The target was a Knr4/Smi1-like domain-containing protein from Asticcacaulis sp. AC402, or possibly one domain of it.

Target sequence: MDLLWAYEQAPPSGRGLAAVGALESRYRIQLPDDFRAYLLEAAPDKDWWHDQYYFVLWAPERIKSISDECGEPKPEEPLNPQIDNDRYLVFADFLDWCGYAYAICCSEGPDRGKVAMIGTRPHRLVAVSLASFFKLMTEDSMRLHSPGGDHYTDIT

The starting binder was a three-helix miniprotein of 65 residues: PETKEERAARILIGKFYYFGGDRDAVERHIEERIERARESPDYDPERSRHKLELLEILLRILREQ

Co-folded model of the target and the binder:
Amino acid sequence: MDLLWAYEQAPPSGRGLAAVGALESRYRIQLPDDFRAYLLEAAPDKDWWHDQYYFVLWAPERIKSISDECGEPKPEEPLNPQIDNDRYLVFADFLDWCGYAYAICCSEGPDRGKVAMIGTRPHRLVAVSLASFFKLMTEDSMRLHSPGGDHYTDIT
Amino acid sequence: PETKEERAARILIGKFYYFGGDRDAVERHIEERIERARESPDYDPERSRHKLELLEILLRILREQ
């Protein structure tokens, strides 16, 4: 249901095309197909605050890698070797970073297109796709707020 | 029944307790976010206003519970 409600409610924006180009050039990547489609068709012109559940979907110009958003990890910070901070793009958060943020994997390989929770120490995968992430968000799932994390494959 | 704001506050309390914090840590965090938002407003005034209103509601809930 509803990655589609995000697509259906947001007008197309010419800023999405520019943002795709800027992100792919800046990070030397090709965006996952669903994230590209999201940016072209549904992403908001400015940070979109979902009042019902208090998630913020970032304006395309705000989207950046975990490394650019959070800086280098401190030496004592637990690391998840599955998550490359230079290749995951942060696109949403809860309560303006009072909670966690969420980033999509743009690396090639088996994790491409998966979504991670950022700030769970270590960062953790939370959804297998952008569509799965938006389903969790619109269902108001506690999985998006649980730093110890359910295994993301247990969502059914 | 829990309001959405009460749920958001509970979520934040749970996050901080998971990392060894307490309610005072949550309140200080929200106060710091409010201060930062006032000192460095977003380019969009509506977003800045909405963010401040929500953070102040959460702070009130945290102080009353």

The site consisted mostly of target loops, with an aromatic-rich stretch from D47 to Y54, a central segment from F94 to Y100, and a flank including D140, M142 and H145. All structures and binding outcomes here were computed, and none came from an assay. Each round applied swaps to the parent, the best design up to then.

## Round 1

Against the target, the H50->F + L58->K form was predicted to perform far worse than the parent. No reliable pose emerged. On the binder's third helix, H50 had touched target W49 and hydrogen-bonded to target D51, while L58 rested against target L95. Phenylalanine cannot make that bond, and lysine brought charge to a greasy contact, so either could have hurt.

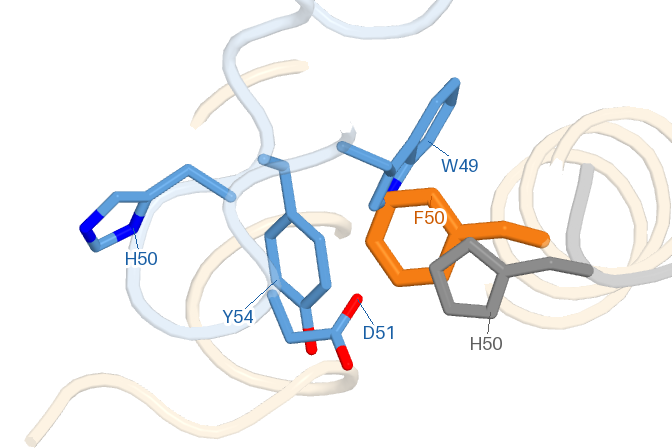
H50->F overlaid on the parent's pose near target W49, H50, D51 and Y54, with the old side chain gray, the new orange and the target blue. These views use one predicted model apiece and draw its polar contacts as dashes; the description keeps to bonds found in a majority of the models.

## Round 2

As for I30->T + E46->Q, the binder ended up with about the same predicted binding, and the parent stayed. Binder I30 had only grazed target C98, and T30, E46 and Q46 had no lasting contact. Elsewhere, binder R7 lost its touch on target M142, Y18 on target G148, and R33 its hydrogen bond to the target's D96 backbone, at no evident net cost.

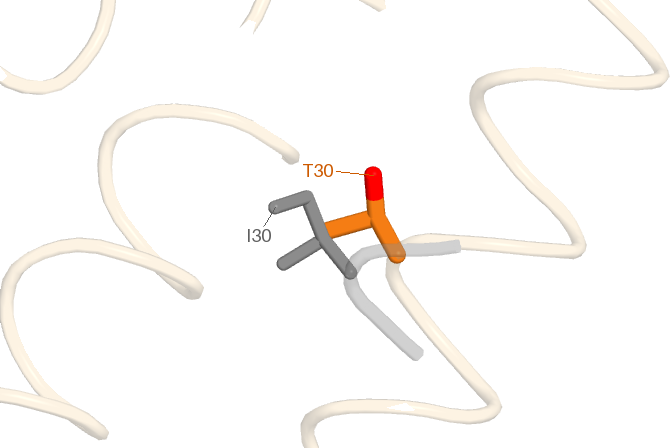
I30->T with the old binder overlaid on the new pose, and no target residue near enough to draw.

## Round 3

The I11->T + R47->Y variant was predicted to bind far less strongly, and lacked a dependable pose. Binder I11, on the first helix, had nestled against target F94, M142 and H145, where smaller, polar threonine would probably fit poorly. Binder R47 had formed a salt bridge with target D47, which tyrosine cannot do.

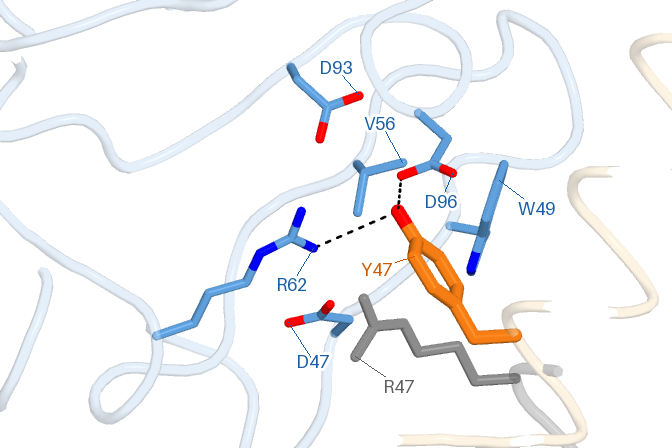
R47->Y among target D47, W49, R62 and D96.

## Round 4

R7->K + H29->F raised predicted affinity, and this variant became the parent. Binder K7 kept arginine's salt bridge and backbone hydrogen bond to target D140, and its contact with M142. On the second helix, F29 met target C98 as histidine had. A less polar ring may suit cysteine better, but the unchanged contacts did not explain the gain.

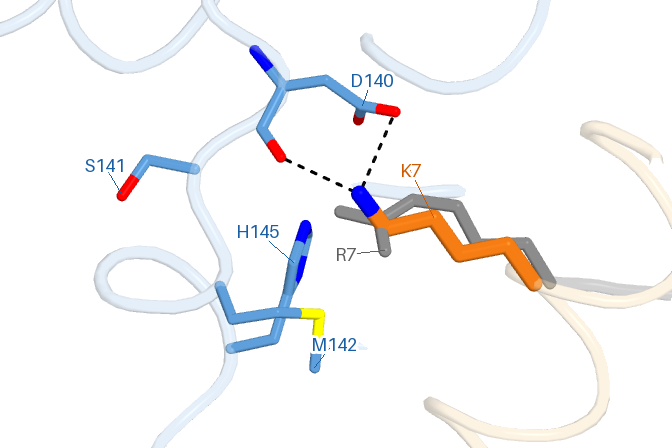
R7->K beside target D140, M142 and H145.

## Round 5

The K4->R + F29->Y form fared far worse than the parent in the prediction, with no credible pose. Binder K4 had leaned on target Y54, and F29 on target C98. Arginine kept the positive charge, whereas tyrosine added a hydroxyl that might have been awkward to bury.

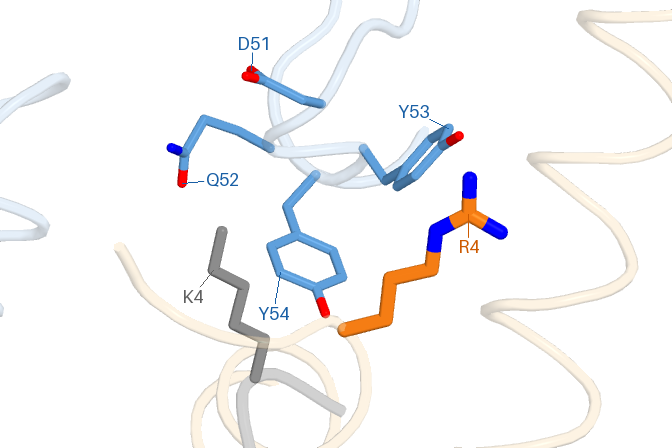
K4->R overlaid on the parent's pose near target D51, Q52 and Y54.

## Round 6

With K4->R + K7->R + S48->A, the binder ended up binding better in the model, and all three swaps were carried forward. Binder R4 reached target Q52 as well as Y54, and R7 matched lysine's contacts. Position 48 had no stable contact either way, though alanine may have steadied the helix. R4 being tolerated here cast suspicion on Y29 in round 5.

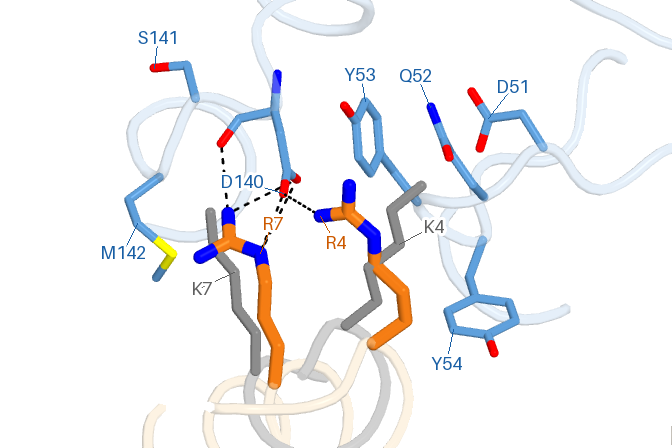
K4->R + K7->R near target Q52, Y54, D140 and M142.

## Round 7

The R7->Y + E46->I variant was expected to bind far more weakly, and could not be placed reliably. Binder E46 had no regular target partner, but R7 had paired with target D140. Losing the positive charge that lysine and arginine both supplied was the likelier cause.

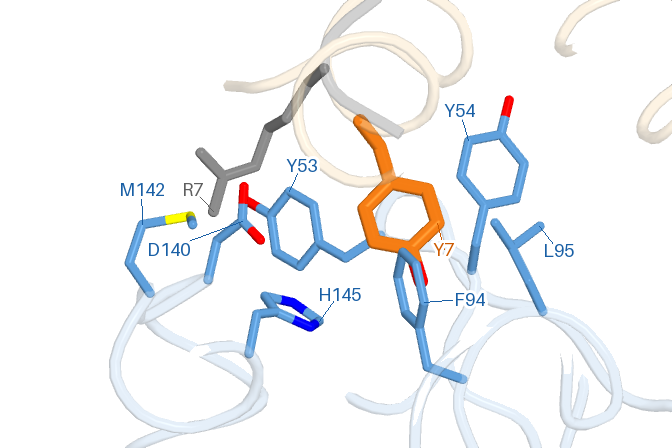
R7->Y overlaid on the parent's pose near target F94, D140, M142 and H145.

## Round 8

R4->P + R47->Q raised computed affinity, giving a new parent. Binder P4 kept the contact with target Y54 but gave up Q52. Proline is often tolerated near a helix's start, and its ring can sit well against aromatics. Binder R47 had by then merely touched target D47, whereas Q47 also contacted target W48 and hydrogen-bonded to its backbone. Neutral glutamine may also have avoided repulsion from target R62, which lay near R47 in the starting design. Neither swap could be credited alone.

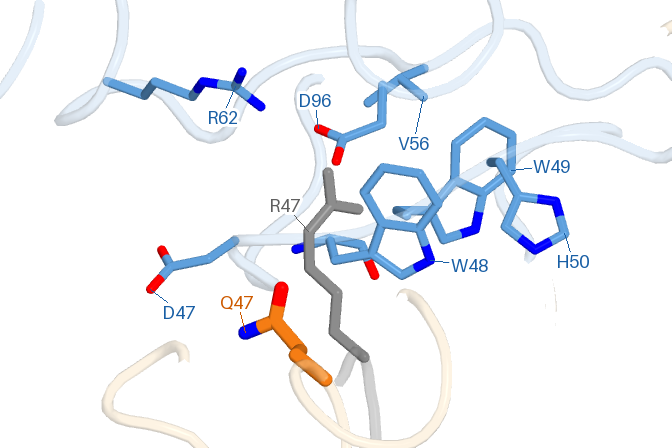
R47->Q among target D47, W48, R62 and D96.

## Round 9

Against the target, the P4->R + F29->Y + L55->I form was predicted to do far worse than the parent. Binder R4 still touched target Y54, and gained a salt bridge to D140 and a hydrogen bond to the Q52 backbone. Binder Y29 added a bond to the target's W97 backbone. Binder I55 lost leucine's faint touch on target C98, and E5 stopped packing against target Y54. These contacts hardly accounted for so large a drop.

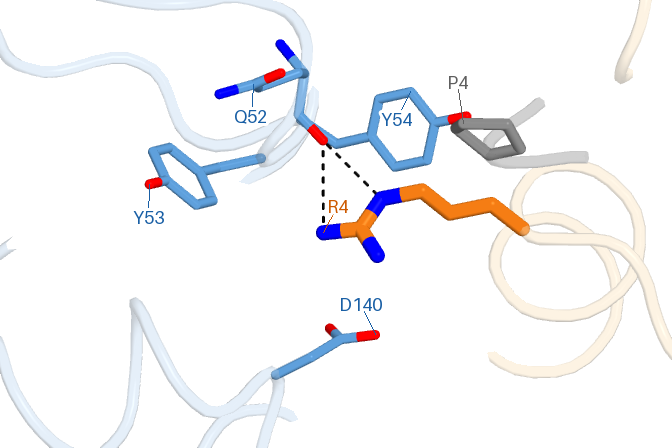
P4->R near target Q52, Y54 and D140.

## Round 10

As for E5->K + F29->W + R33->M, the binder ended up with far weaker predicted binding and no trustworthy pose. Binder E5 had hydrogen-bonded to target Y54, F29 had covered target C98, and R33 had held target D96 by a salt bridge and a backbone hydrogen bond. Charge reversal, extra bulk and a lost ion pair were all plausible causes.

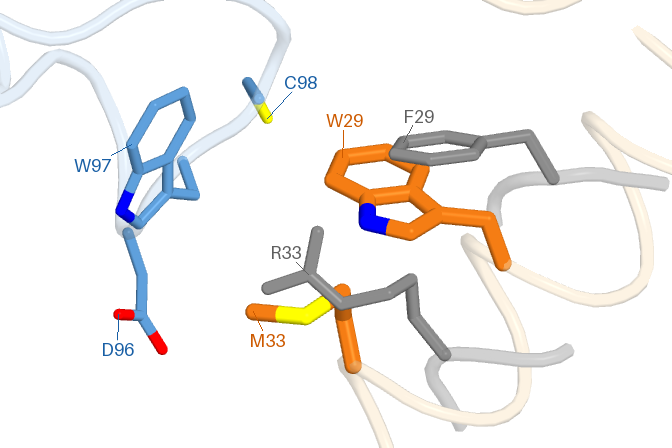
R33->M + F29->W beside target D96, W97 and C98.

## Round 11

The P4->R + L54->R variant was modelled as binding far less strongly, without a settled pose. Binder P4 had touched target Y54, and binder L54 had lain against target Y54 and L95. A charged side chain probably suited that hydrophobic patch poorly, though losing proline may also have mattered.

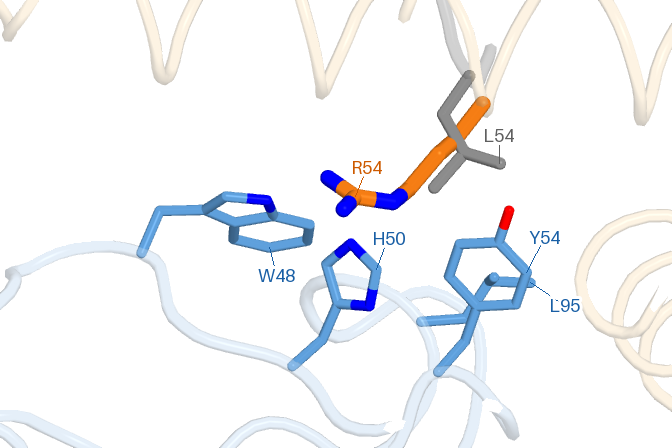
L54->R overlaid on the parent's pose near target W48, H50, Y54 and L95.

## Round 12

P4->R + H50->F sharply lowered predicted affinity and left no convincing pose. In this parent, the binder's H50 touched target W48 and hydrogen-bonded to the target's own H50. Phenylalanine offered a ring without the nitrogens for that bond, while proline's contact with target Y54 was disturbed too.

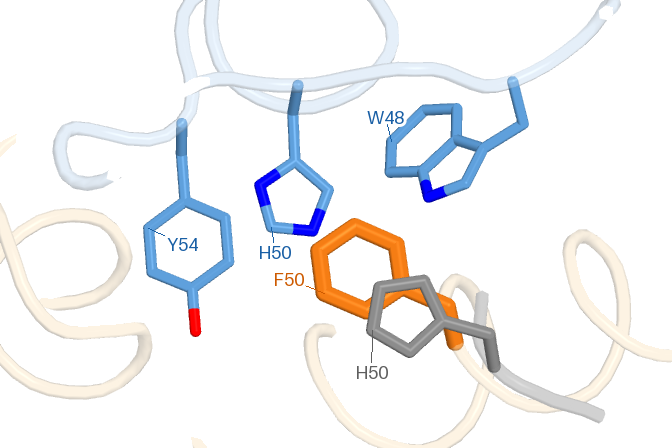
H50->F overlaid on the parent's pose near target W48, H50 and Y54.

## Round 13

The F29->Y + H50->F form was predicted to perform far below the parent, and its placement was uncertain. The swaps added a hydroxyl by target C98 and removed the hydrogen-bonding partner of target H50. Binder P4 was intact, so at least one of them appeared harmful without R4.

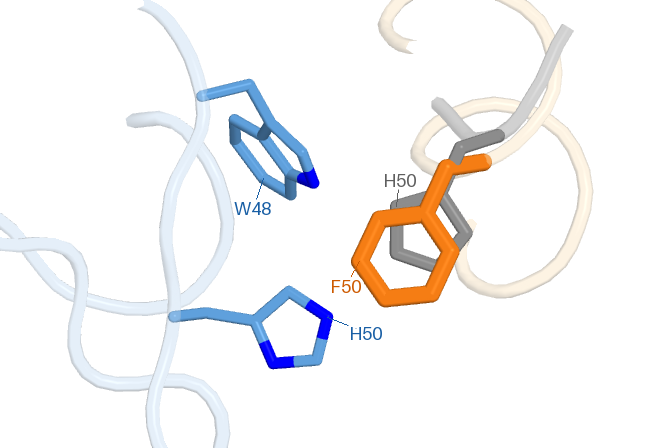
H50->F overlaid on the parent's pose beside target W48 and H50.

## Round 14

With P4->R + E39->R, the binder ended up binding far worse in the calculation. Binder R4 touched target Q52 and Y54 and hydrogen-bonded to the D51 backbone, while binder R33 gained contact with target C98. Position 39 had no consistent contact before or after. The contacts left the loss unexplained, though proline's rigidity or the added positive charge might have mattered.

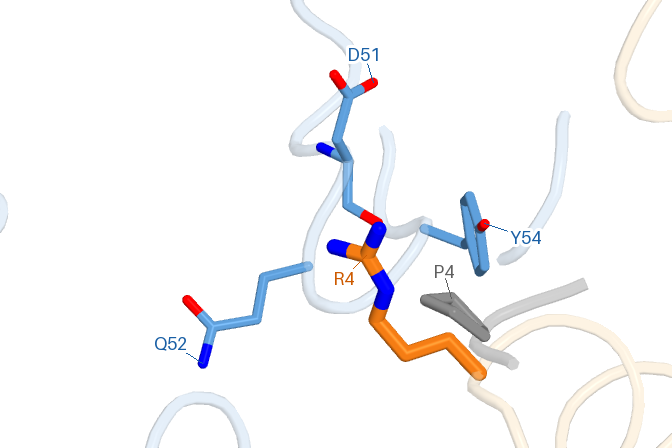
P4->R near target D51, Q52 and Y54.

## Round 15

The P4->R + H50->F + L54->R variant was predicted to bind far less tightly. Binder R4 left target Y54 for Q52 and the D51 backbone, and F50 held no lasting contact. Binder R54 touched target W49 and Y54 and formed a salt bridge with D51, but both it and binder L58 lost target L95. New contacts from binder A8, I30 and D44 apparently could not make up for uncovering that leucine and losing the histidine bond.

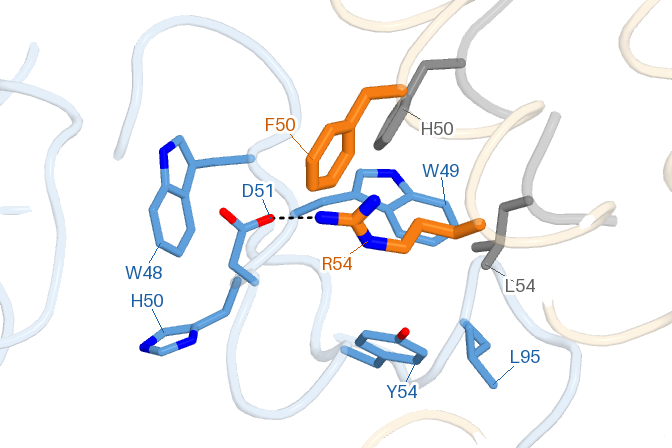
L54->R + H50->F among target W48, W49, H50, D51, Y54 and L95.

## Round 16

P4->R + R60->E greatly lowered expected affinity, and no pose was well supported. Binder R60 had no persistent target contact, while P4 had rested on target Y54. This again pointed toward proline, although the charge reversal could have disturbed the binder itself.

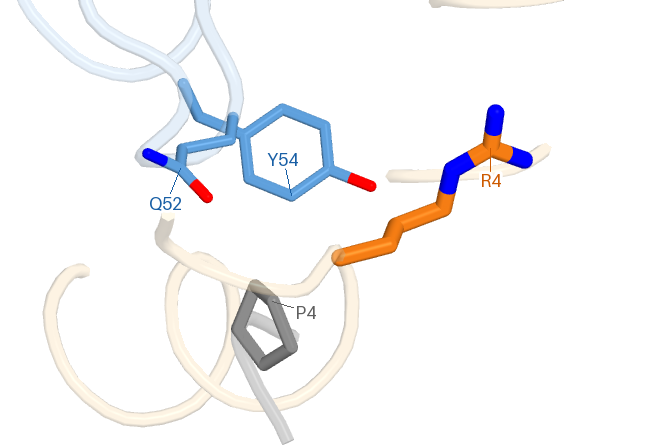
P4->R overlaid on the parent's pose near target Q52 and Y54.

## The final design

The best design came from round 8 and differed from the start by K4->P + H29->F + R47->Q + S48->A. It was predicted to bind far better than the start, with a confidently modelled interface.

Final sequence: PETPEERAARILIGKFYYFGGDRDAVERFIEERIERARESPDYDPEQARHKLELLEILLRILREQ

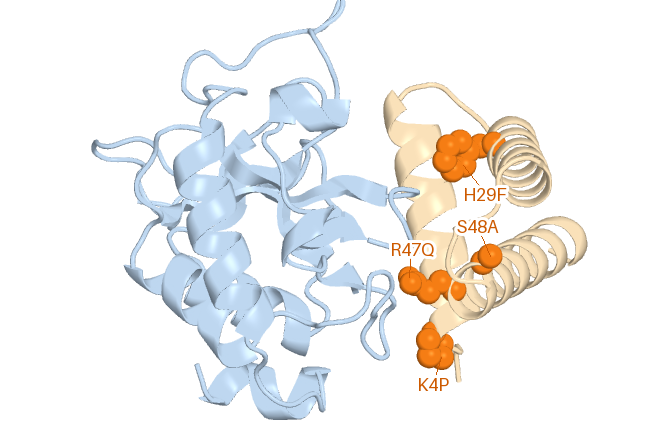
The whole final complex, with the target pale blue, the binder pale orange and the changed side chains as orange spheres.

## What the target wanted

The predictions favored a hydrophobic center: binder I11 against target F94, M142 and H145, binder A8, L12, L54 and L58 around target L95, and binder F29 on target C98. Binder K15, Y18 and F19, which were never varied, extended the interface toward target Y100, R121 and P147.

Around that center, they favored positive side chains facing target acids, with arginine or lysine at binder position 7 for D140, and binder R33 and K51 for D96. Hydrogen bonds came from binder E5 to target Y54, Q47 to the target's W48 backbone, and H50 to target H50. Proline was preferred at binder position 4 in the final background, where every return to arginine fared far worse, although arginine had been part of an earlier gain.

The predictions argued against charge at binder positions 54 and 58, threonine at 11, tyrosine at 7 or 47, phenylalanine at 50, lysine at 5, methionine at 33, and tyrosine or tryptophan at 29. Every swap came with others, so these remained inferences. Extra salt bridges and hydrogen bonds did not by themselves mean stronger predicted binding.